# Phosphinothricin N-acetyltransferase: designing a minibinder by mutation

The target is phosphinothricin N-acetyltransferase, or one domain of it.

Target sequence: MSPERRPADIRRATEADMPAVCTIVNHYIETSTVNFRTEPQEPQEWTDDLVRLRERYPWLVAEVDGEVAGIAYAGPWKARNAYDWTAESTVYVSPRHQRTGLGSTLYTHLLKSLEAQGFKSVVAVIGLPNDPSVRMHEALGYAPRGMLRAAGFKHGNWHDVGFWQLDFSLPVPPRPVLPVTEI

Starting binder sequence: VFDPRKVKLFMDFGLEDEDEYDDLVDFAEEFFEEYFEGRDLDLSLEKVDLEEDGAVILVIKKTSDGDVTDEEINDLARFNDDLYDAFEEYRAQ

The predicted pose of the binder on its target:
Amino acid sequence: MSPERRPADIRRATEADMPAVCTIVNHYIETSTVNFRTEPQEPQEWTDDLVRLRERYPWLVAEVDGEVAGIAYAGPWKARNAYDWTAESTVYVSPRHQRTGLGSTLYTHLLKSLEAQGFKSVVAVIGLPNDPSVRMHEALGYAPRGMLRAAGFKHGNWHDVGFWQLDFSLPVPPRPVLPVTEI
Amino acid sequence: VFDPRKVKLFMDFGLEDEDEYDDLVDFAEEFFEEYFEGRDLDLSLEKVDLEEDGAVILVIKKTSDGDVTDEEINDLARFNDDLYDAFEEYRAQ
Repeated sequence: MSPERRPADIRRATEADMPAVCTIVNHYIETSTVNFRTEPQEPQEWTDDLVRLRERYPWLVAEVDGEVAGIAYAGPWKARNAYDWTAESTVYVSPRHQRTGLGSTLYTHLLKSLEAQGFKSVVAVIGLPNDPSVRMHEALGYAPRGMLRAAGFKHGNWHDVGFWQLDFSLPVPPRPVLPVTEI
Repeated sequence: VFDPRKVKLFMDFGLEDEDEYDDLVDFAEEFFEEYFEGRDLDLSLEKVDLEEDGAVILVIKKTSDGDVTDEEINDLARFNDDLYDAFEEYRAQ
């Protein structure tokens, strides 16, 4: 029997993936408040970020049935060098797959990479309310770290934003963070 | 706290009561065993935790020395996708 459905596959993101990623994220930008952007992005913005960040930070896509079904990626928390060991993590899963746990496996890959690279901690910034995202992050080991009330305005309402953090053990002083390809 | 010896799968089946939760637990345990039958994987389904709103967390752990590998995480991503579909089909009967 020929395979009729290809199973989920999680791999490093490529530039060719970025139009599909952009489409997934623009859906959430347009239809929800989980992303605080109010205007859709262009695929080139995603490509530029990927090229700029992928050597230092993991960028992973999930492919289901030959199509990109989700992305998990990390980037810098803040620009000042004292923050070099803190990453910000983000995950988006296409609406068709958002209940299947694909976000958990994407994040597991991401977190495994960040730990091996020598990051100290990972921060997730969650637009609230978003109980499913909060519960998933907490299940994966993130802990709440605070909330900014009415931090964004979208679709006619003010929305809070919350911060969750996952910590890794690291020596003092920490080693420089390894590139993604050296782990 | 991140545990590199475990994979936690957060899944949202929209379970409405304890009977559906018990059905999922039994189904997932049997599905896991059958799915990986004949494969040399050092993984076990440790537990299924019920979350608010009928979501669940499947906790899978490495049973040998070492951390869960990238290949094992991909195997679990495939398992997860297939489990979701299989249980939804089972419920609809």

Everything below is computed: a model predicts both the structures and the outcomes, and nothing has been measured in a laboratory.

## Helix 2 and strand 1

The first variant carries N80L/D81H, two neighbouring mutations in the binder's helix 2. In the parent sequence, the side chain of Asn80 hydrogen-bonds to the backbone of target Thr100 and rests on target Gly101, while binder Asp81 forms a salt bridge with target Arg5. The result is no predicted change, and the parent sequence stays as it is. Leu80 still lies against Gly101 but gives up the hydrogen bond. His81 hydrogen-bonds to Arg5 and touches target Val64, so the polar link to the arginine is probably replaced rather than lost.

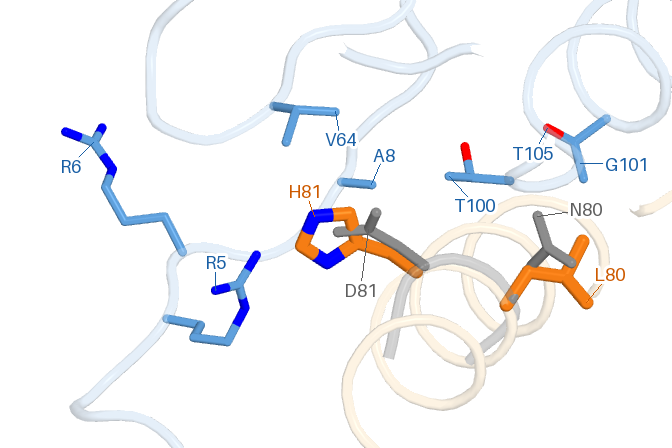
Binder mutations N80L and D81H near target Arg5, Val64, Thr100 and Gly101, with the old side chains gray, the new ones orange and the target's residues blue. Here and below, any dashes link polar atoms that lie close in one sampled model; some don't hold up in repeat predictions, and the text doesn't count them.

Next comes F10Y/D75E. Binder Phe10, in strand 1, lies against target Arg135 and Met136, and its backbone hydrogen-bonds to target Ser104 and Gly101. Asp75, in helix 2, has no steady contact with the target. This variant brings a clear predicted gain, and both mutations join the parent sequence. Tyr10 keeps Arg135, Met136 and the Ser104 bond, reaches target Pro132 as well, and drops the Gly101 pairing. An aromatic ring with a polar hydroxyl plausibly suits this mixed surface. Glu75 still touches nothing steadily, so its share is unknown.

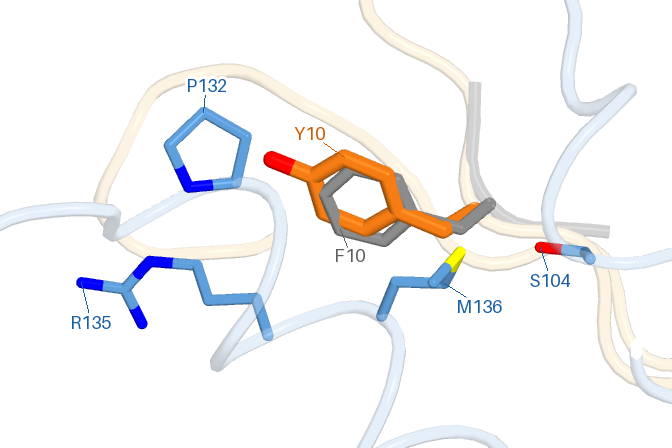
Binder mutation F10Y beside target Ser104, Pro132, Arg135 and Met136.

## The N-terminal loop and its neighbours

F2L/D12Y changes two places at once. Binder Phe2, in the N-terminal loop, sits among target Leu111, Lys112, Glu115, Leu166 and Phe168. Binder Asp12, in strand 1, pairs backbone to backbone with target Arg99 and also lies against it. The variant takes a large predicted loss, so the parent sequence is kept. The model no longer settles on a reliable placement, which leaves no new contacts to read. Leucine is smaller than phenylalanine and lacks its ring, while Tyr12 removes a negative charge beside an arginine; either could contribute.

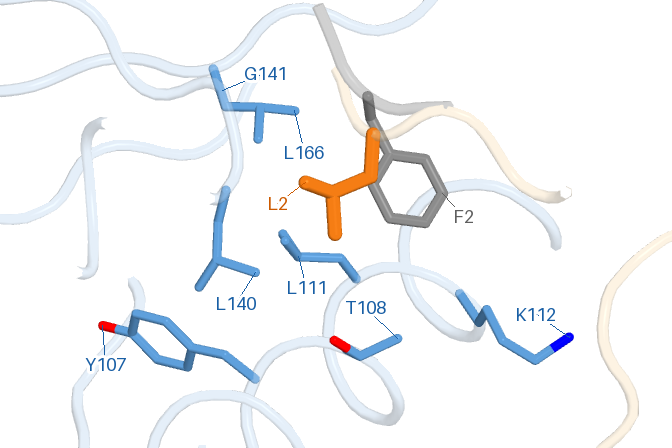
Binder mutation F2L, with the variant laid onto the earlier design's pose, near target Leu111, Lys112, Gly141 and Leu166.

D70Q/Y84Q alters helix 2 twice. Binder Asp70 forms a salt bridge with target Lys112 and touches target His109; binder Tyr84 lies against target Arg99 and Thr100. Here too the model predicts a large loss, and neither mutation is kept. The predicted placement is again unreliable. Glutamine is neutral, so it cannot replace the charge of Asp70, nor does it offer the ring of Tyr84. The pair does not show which matters more.

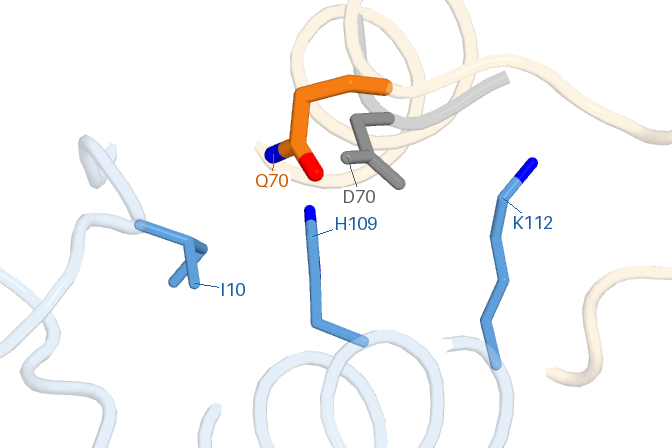
Binder mutation D70Q near target Ile10, His109 and Lys112.

F2R/I57Y returns to the loop and adds a change in strand 3, where binder Ile57 rests on target Ala139. Phe2 has the same five target neighbours as before. The outcome is a large predicted loss, and the parent sequence stands. Arg2 gains a salt bridge with Glu115 and still touches Leu111, Lys112 and Leu166, but no longer Phe168. Tyr57 stays on Ala139, while binder Tyr10 loses Pro132, Arg135 and Met136. One likely factor is that a positive charge fits poorly beside Lys112 and the greasy residues, even with Glu115 close by.

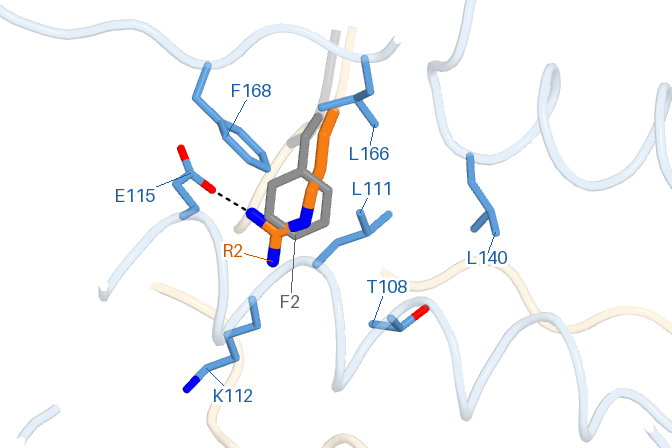
Binder mutation F2R near target Leu111, Lys112, Glu115, Leu166 and Phe168.

## Position 10 and the acidic face of helix 2

Y10W/D81E starts from a parent sequence in which Tyr10 touches Pro132, Arg135 and Met136, and Asp81 hydrogen-bonds to Thr100. The model gives it a clear predicted gain, and both mutations are carried forward. Trp10 keeps the same listed contacts as Tyr10. Glu81 does more than its predecessor: it forms a salt bridge with target Arg6 and hydrogen-bonds to target His97 and Thr100. Its longer acidic side chain probably helps it reach them, though the pair does not divide the credit.

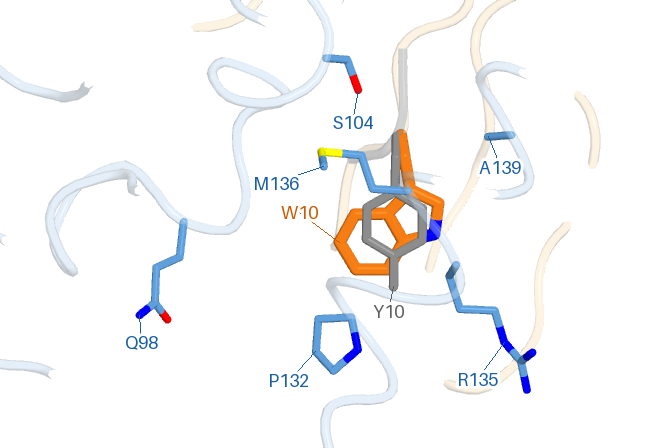
Binder mutation Y10W near target Ser104, Pro132, Arg135 and Met136.

W10T/D70Q then tests the new tryptophan together with Asp70, which still holds its salt bridge with Lys112 and its contact with His109. This produces a large predicted loss, and the parent sequence is unchanged. No dependable placement emerges, so new contacts cannot be described. Threonine is small and has no ring to cover Pro132, Arg135 and Met136, and glutamine again lacks the acid's charge. Both are reasonable suspects.

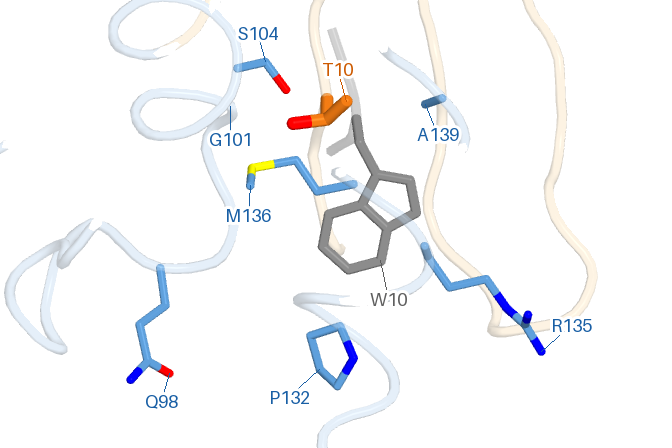
Binder mutation W10T, with the variant laid onto the earlier design's pose, near target Ser104, Pro132, Arg135 and Met136.

F2G/D85P pairs the N-terminal loop with the far end of helix 2, where binder Asp85 forms a salt bridge with target Arg6. Phe2 keeps its five-residue neighbourhood in the parent sequence. Again there is a large predicted loss, and neither mutation is adopted. The model finds no trustworthy arrangement. Glycine has no side chain to fill the space left by Phe2, and proline tends to disturb helices as well as removing the acid, so the two effects cannot be separated.

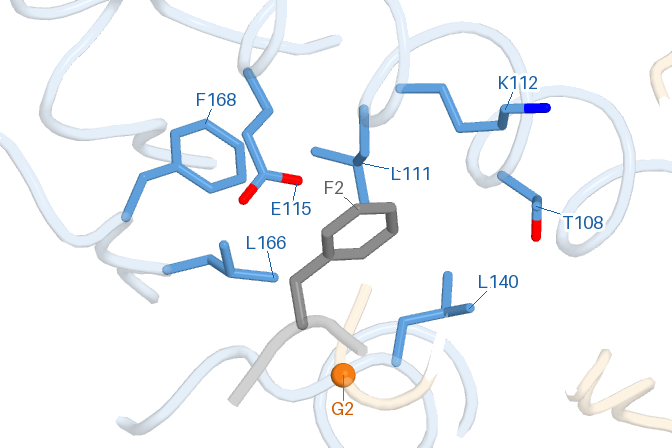
Binder mutation F2G near target Leu111, Lys112, Glu115, Leu166 and Phe168.

## Strand 1 against the target's arginine and threonines

L9M/N80G touches strand 1 and helix 2. Binder Leu9 makes only light contact with target Gly101, Ser104 and Thr105, while the side chain of Asn80 hydrogen-bonds to the backbone of Thr100. The pair earns a clear predicted gain, and both mutations enter the parent sequence. Met9 settles more firmly on Thr105, whereas Gly80 merely grazes Thr100 and the hydrogen bond is gone. These modest shifts do not fully explain the improvement.

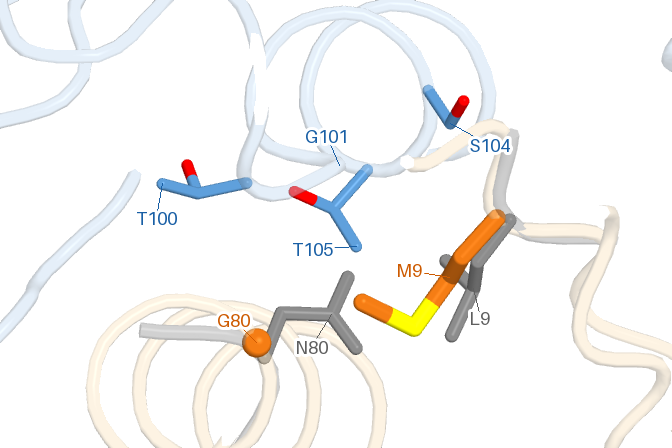
Binder mutations L9M and N80G near target Thr100, Gly101, Ser104 and Thr105.

D12S/D70S replaces two acids with serine. Asp12 now has a salt bridge with Arg99 as well as its backbone pairing; Asp70 has Lys112 and His109. A large predicted loss follows, and both acids stay. Ser12 pairs instead with the backbone of target Glu138 and lies near target Gly141, while Ser70 only brushes target Ile10 and His109. Serine carries no charge, so losing both salt bridges is a likely cause, and the binder appears to shift its position.

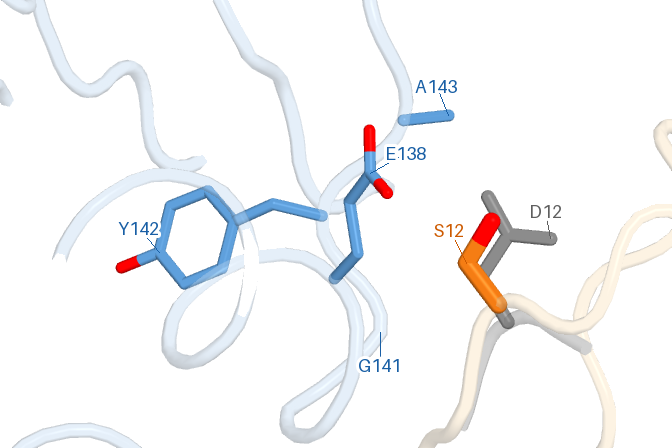
Binder mutation D12S, with the old binder laid onto the new pose, near target Glu138 and Gly141.

F2Y/D12Y puts tyrosine at two positions already described: Phe2 among its five target neighbours, and Asp12 on Arg99. The model predicts a plain loss, and the parent sequence holds. Tyr2 keeps every neighbour except Lys112. Tyr12 retains the backbone pairing with Arg99 and adds Pro132, but cannot form the salt bridge. Since Tyr2 stays largely in place, the missing charge at position 12 is the likelier problem, though the pairing leaves this unproven.

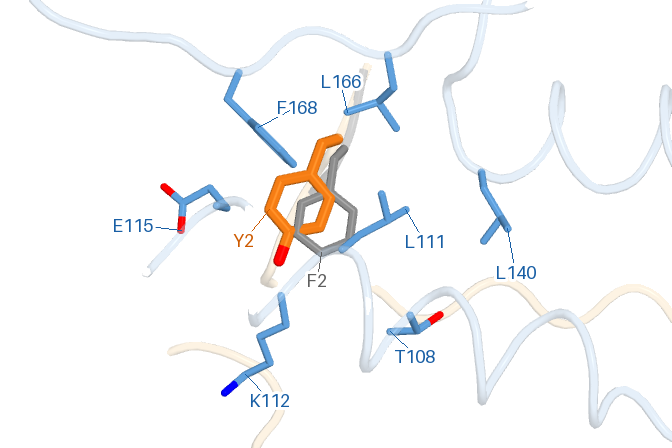
Binder mutation F2Y near target Leu111, Lys112, Glu115, Leu166 and Phe168.

D70N/E81K changes two acids of helix 2. Asp70 bridges to Lys112 and touches His109; Glu81 bridges to Arg6, hydrogen-bonds to His97 and Thr100, and lies against Val64. There is a plain predicted loss, and neither mutation is kept. Asn70 still touches His109 without the salt bridge, and Lys81 keeps only Val64. A positive side chain near Arg6 is probably unfavourable, and the neutral asparagine may add to the cost.

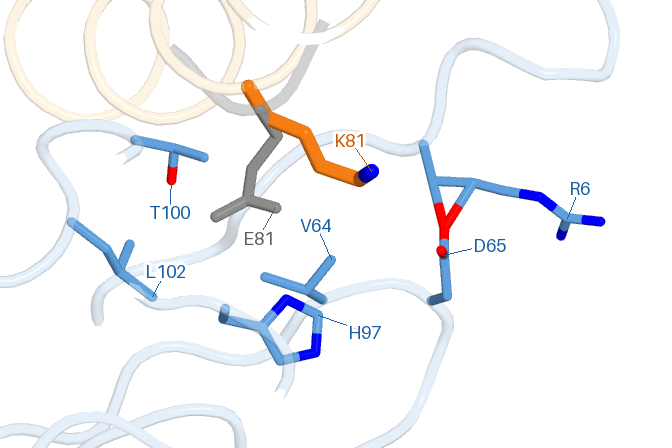
Binder mutation E81K near target Arg6, Val64, His97 and Thr100.

M9P/M11V works along strand 1, where Met9 rests on Thr105 and binder Met11 on Thr100. The prediction is a large loss, leaving the parent sequence intact. Pro9 makes only faint contact with Gly101 and Ser104, while Val11 stays on Thr100. Nearby, the backbone of Trp10 trades its hydrogen bond with Ser104 for pairing with Gly101. Proline restricts the backbone and often disrupts strands, so it is the stronger suspect.

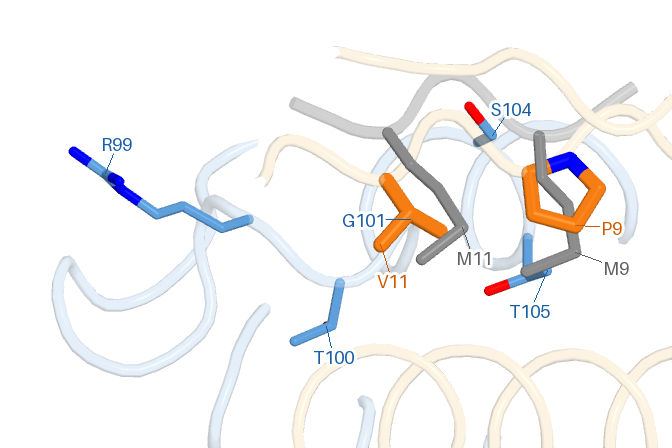
Binder mutations M9P and M11V near target Thr100, Gly101, Ser104 and Thr105.

## Aromatic positions revisited

F2M/Y84F trims two aromatic residues: Phe2, with its five target neighbours, and Tyr84, which lies on Arg99 and Thr100. The model sees no predicted change, and the parent sequence remains. Met2 keeps only Leu111, yet Phe84 holds both of its contacts. Methionine is still greasy and phenylalanine still has a ring, which may be why the pair is tolerated.

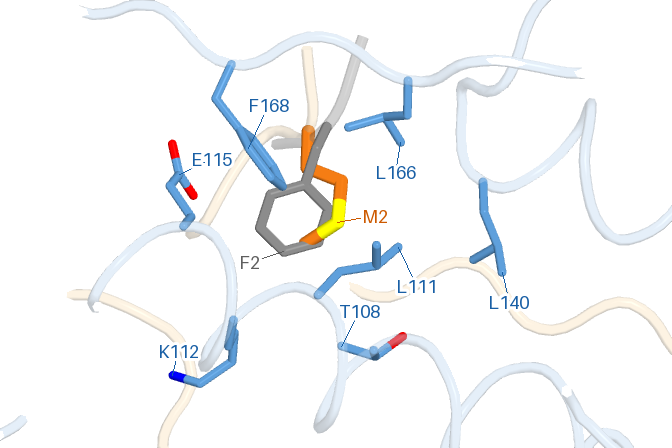
Binder mutation F2M near target Leu111, Lys112, Glu115, Leu166 and Phe168.

W10Y/D23A restores tyrosine at position 10, where Trp10 touches Pro132, Arg135 and Met136, and removes an acid from helix 1 that has no steady target contact. Again there is no predicted change, so Trp10 and Asp23 stay. Tyr10 keeps all three side-chain neighbours and the Ser104 bond, and its backbone also pairs with Gly101. Either aromatic residue seems able to cover this patch.

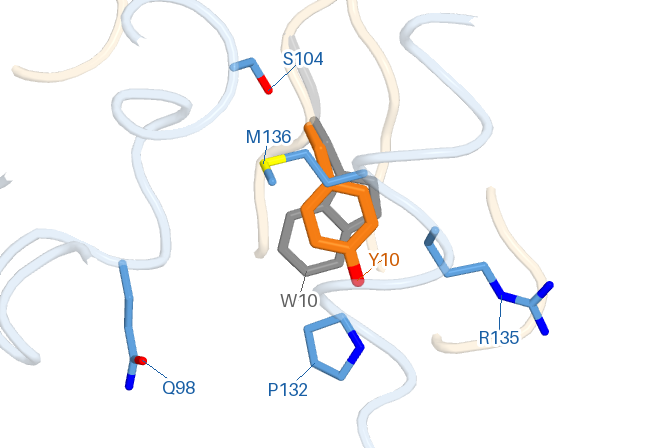
Binder mutation W10Y near target Ser104, Pro132, Arg135 and Met136.

F2Q/E81S combines the loop with helix 2. Phe2 has its usual neighbours, and Glu81 its salt bridge with Arg6 and hydrogen bonds to His97 and Thr100. The variant shows a plain predicted loss, and the parent sequence is retained. Gln2 merely skims Gly141, and Ser81 has only slight contact with Thr100. A polar side chain suits the greasy pocket poorly, and serine is too short and uncharged to stand in for glutamate; both may count.

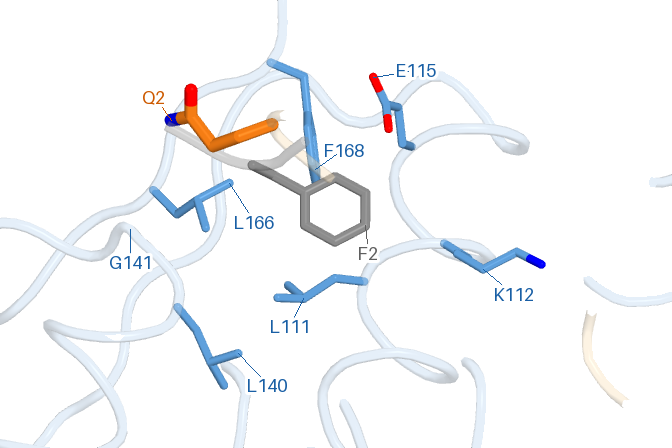
Binder mutation F2Q near target Leu111, Lys112, Glu115, Leu166 and Phe168.

## The final design

The best sequence combines L9M, F10W, D75E, N80G and D81E, and shows a large predicted gain over the starting design.

Final binder sequence: VFDPRKVKMWMDFGLEDEDEYDDLVDFAEEFFEEYFEGRDLDLSLEKVDLEEDGAVILVIKKTSDGDVTDEEINELARFGEDLYDAFEEYRAQ

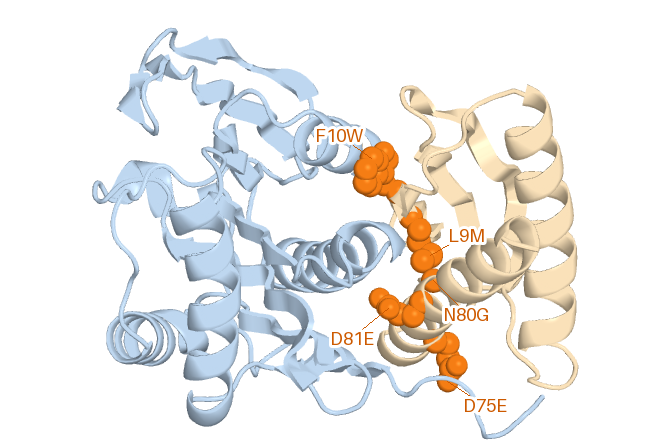
The whole final complex, with the target pale blue, the binder pale orange and the side chains that differ from the start shown as orange spheres.

## What this target wants from a binder

The predictions favor a greasy side chain at binder position 2, against Leu111, Leu166 and Phe168. Phenylalanine serves well and methionine is tolerated in its pair, while the variants with arginine, glycine or glutamine there all lose. Position 10 favors a large aromatic residue over Pro132, Arg135 and Met136; tryptophan and tyrosine look nearly interchangeable.

Acids suit the target's basic residues: Asp12 at Arg99, Asp70 at Lys112, and Glu81 at Arg6. Every variant that replaces Asp12 or Asp70 loses, though always with a second mutation present. At position 81, lysine and serine also appear in losing pairs, and glutamate in a winning one. Position 84 seems to need a ring more than a hydroxyl.

It seems wise to avoid proline in strand 1 or late in helix 2, and neutral or positive replacements for the acids that face arginine and lysine. Because the mutations come in pairs, these remain predicted tendencies, best tested one mutation at a time.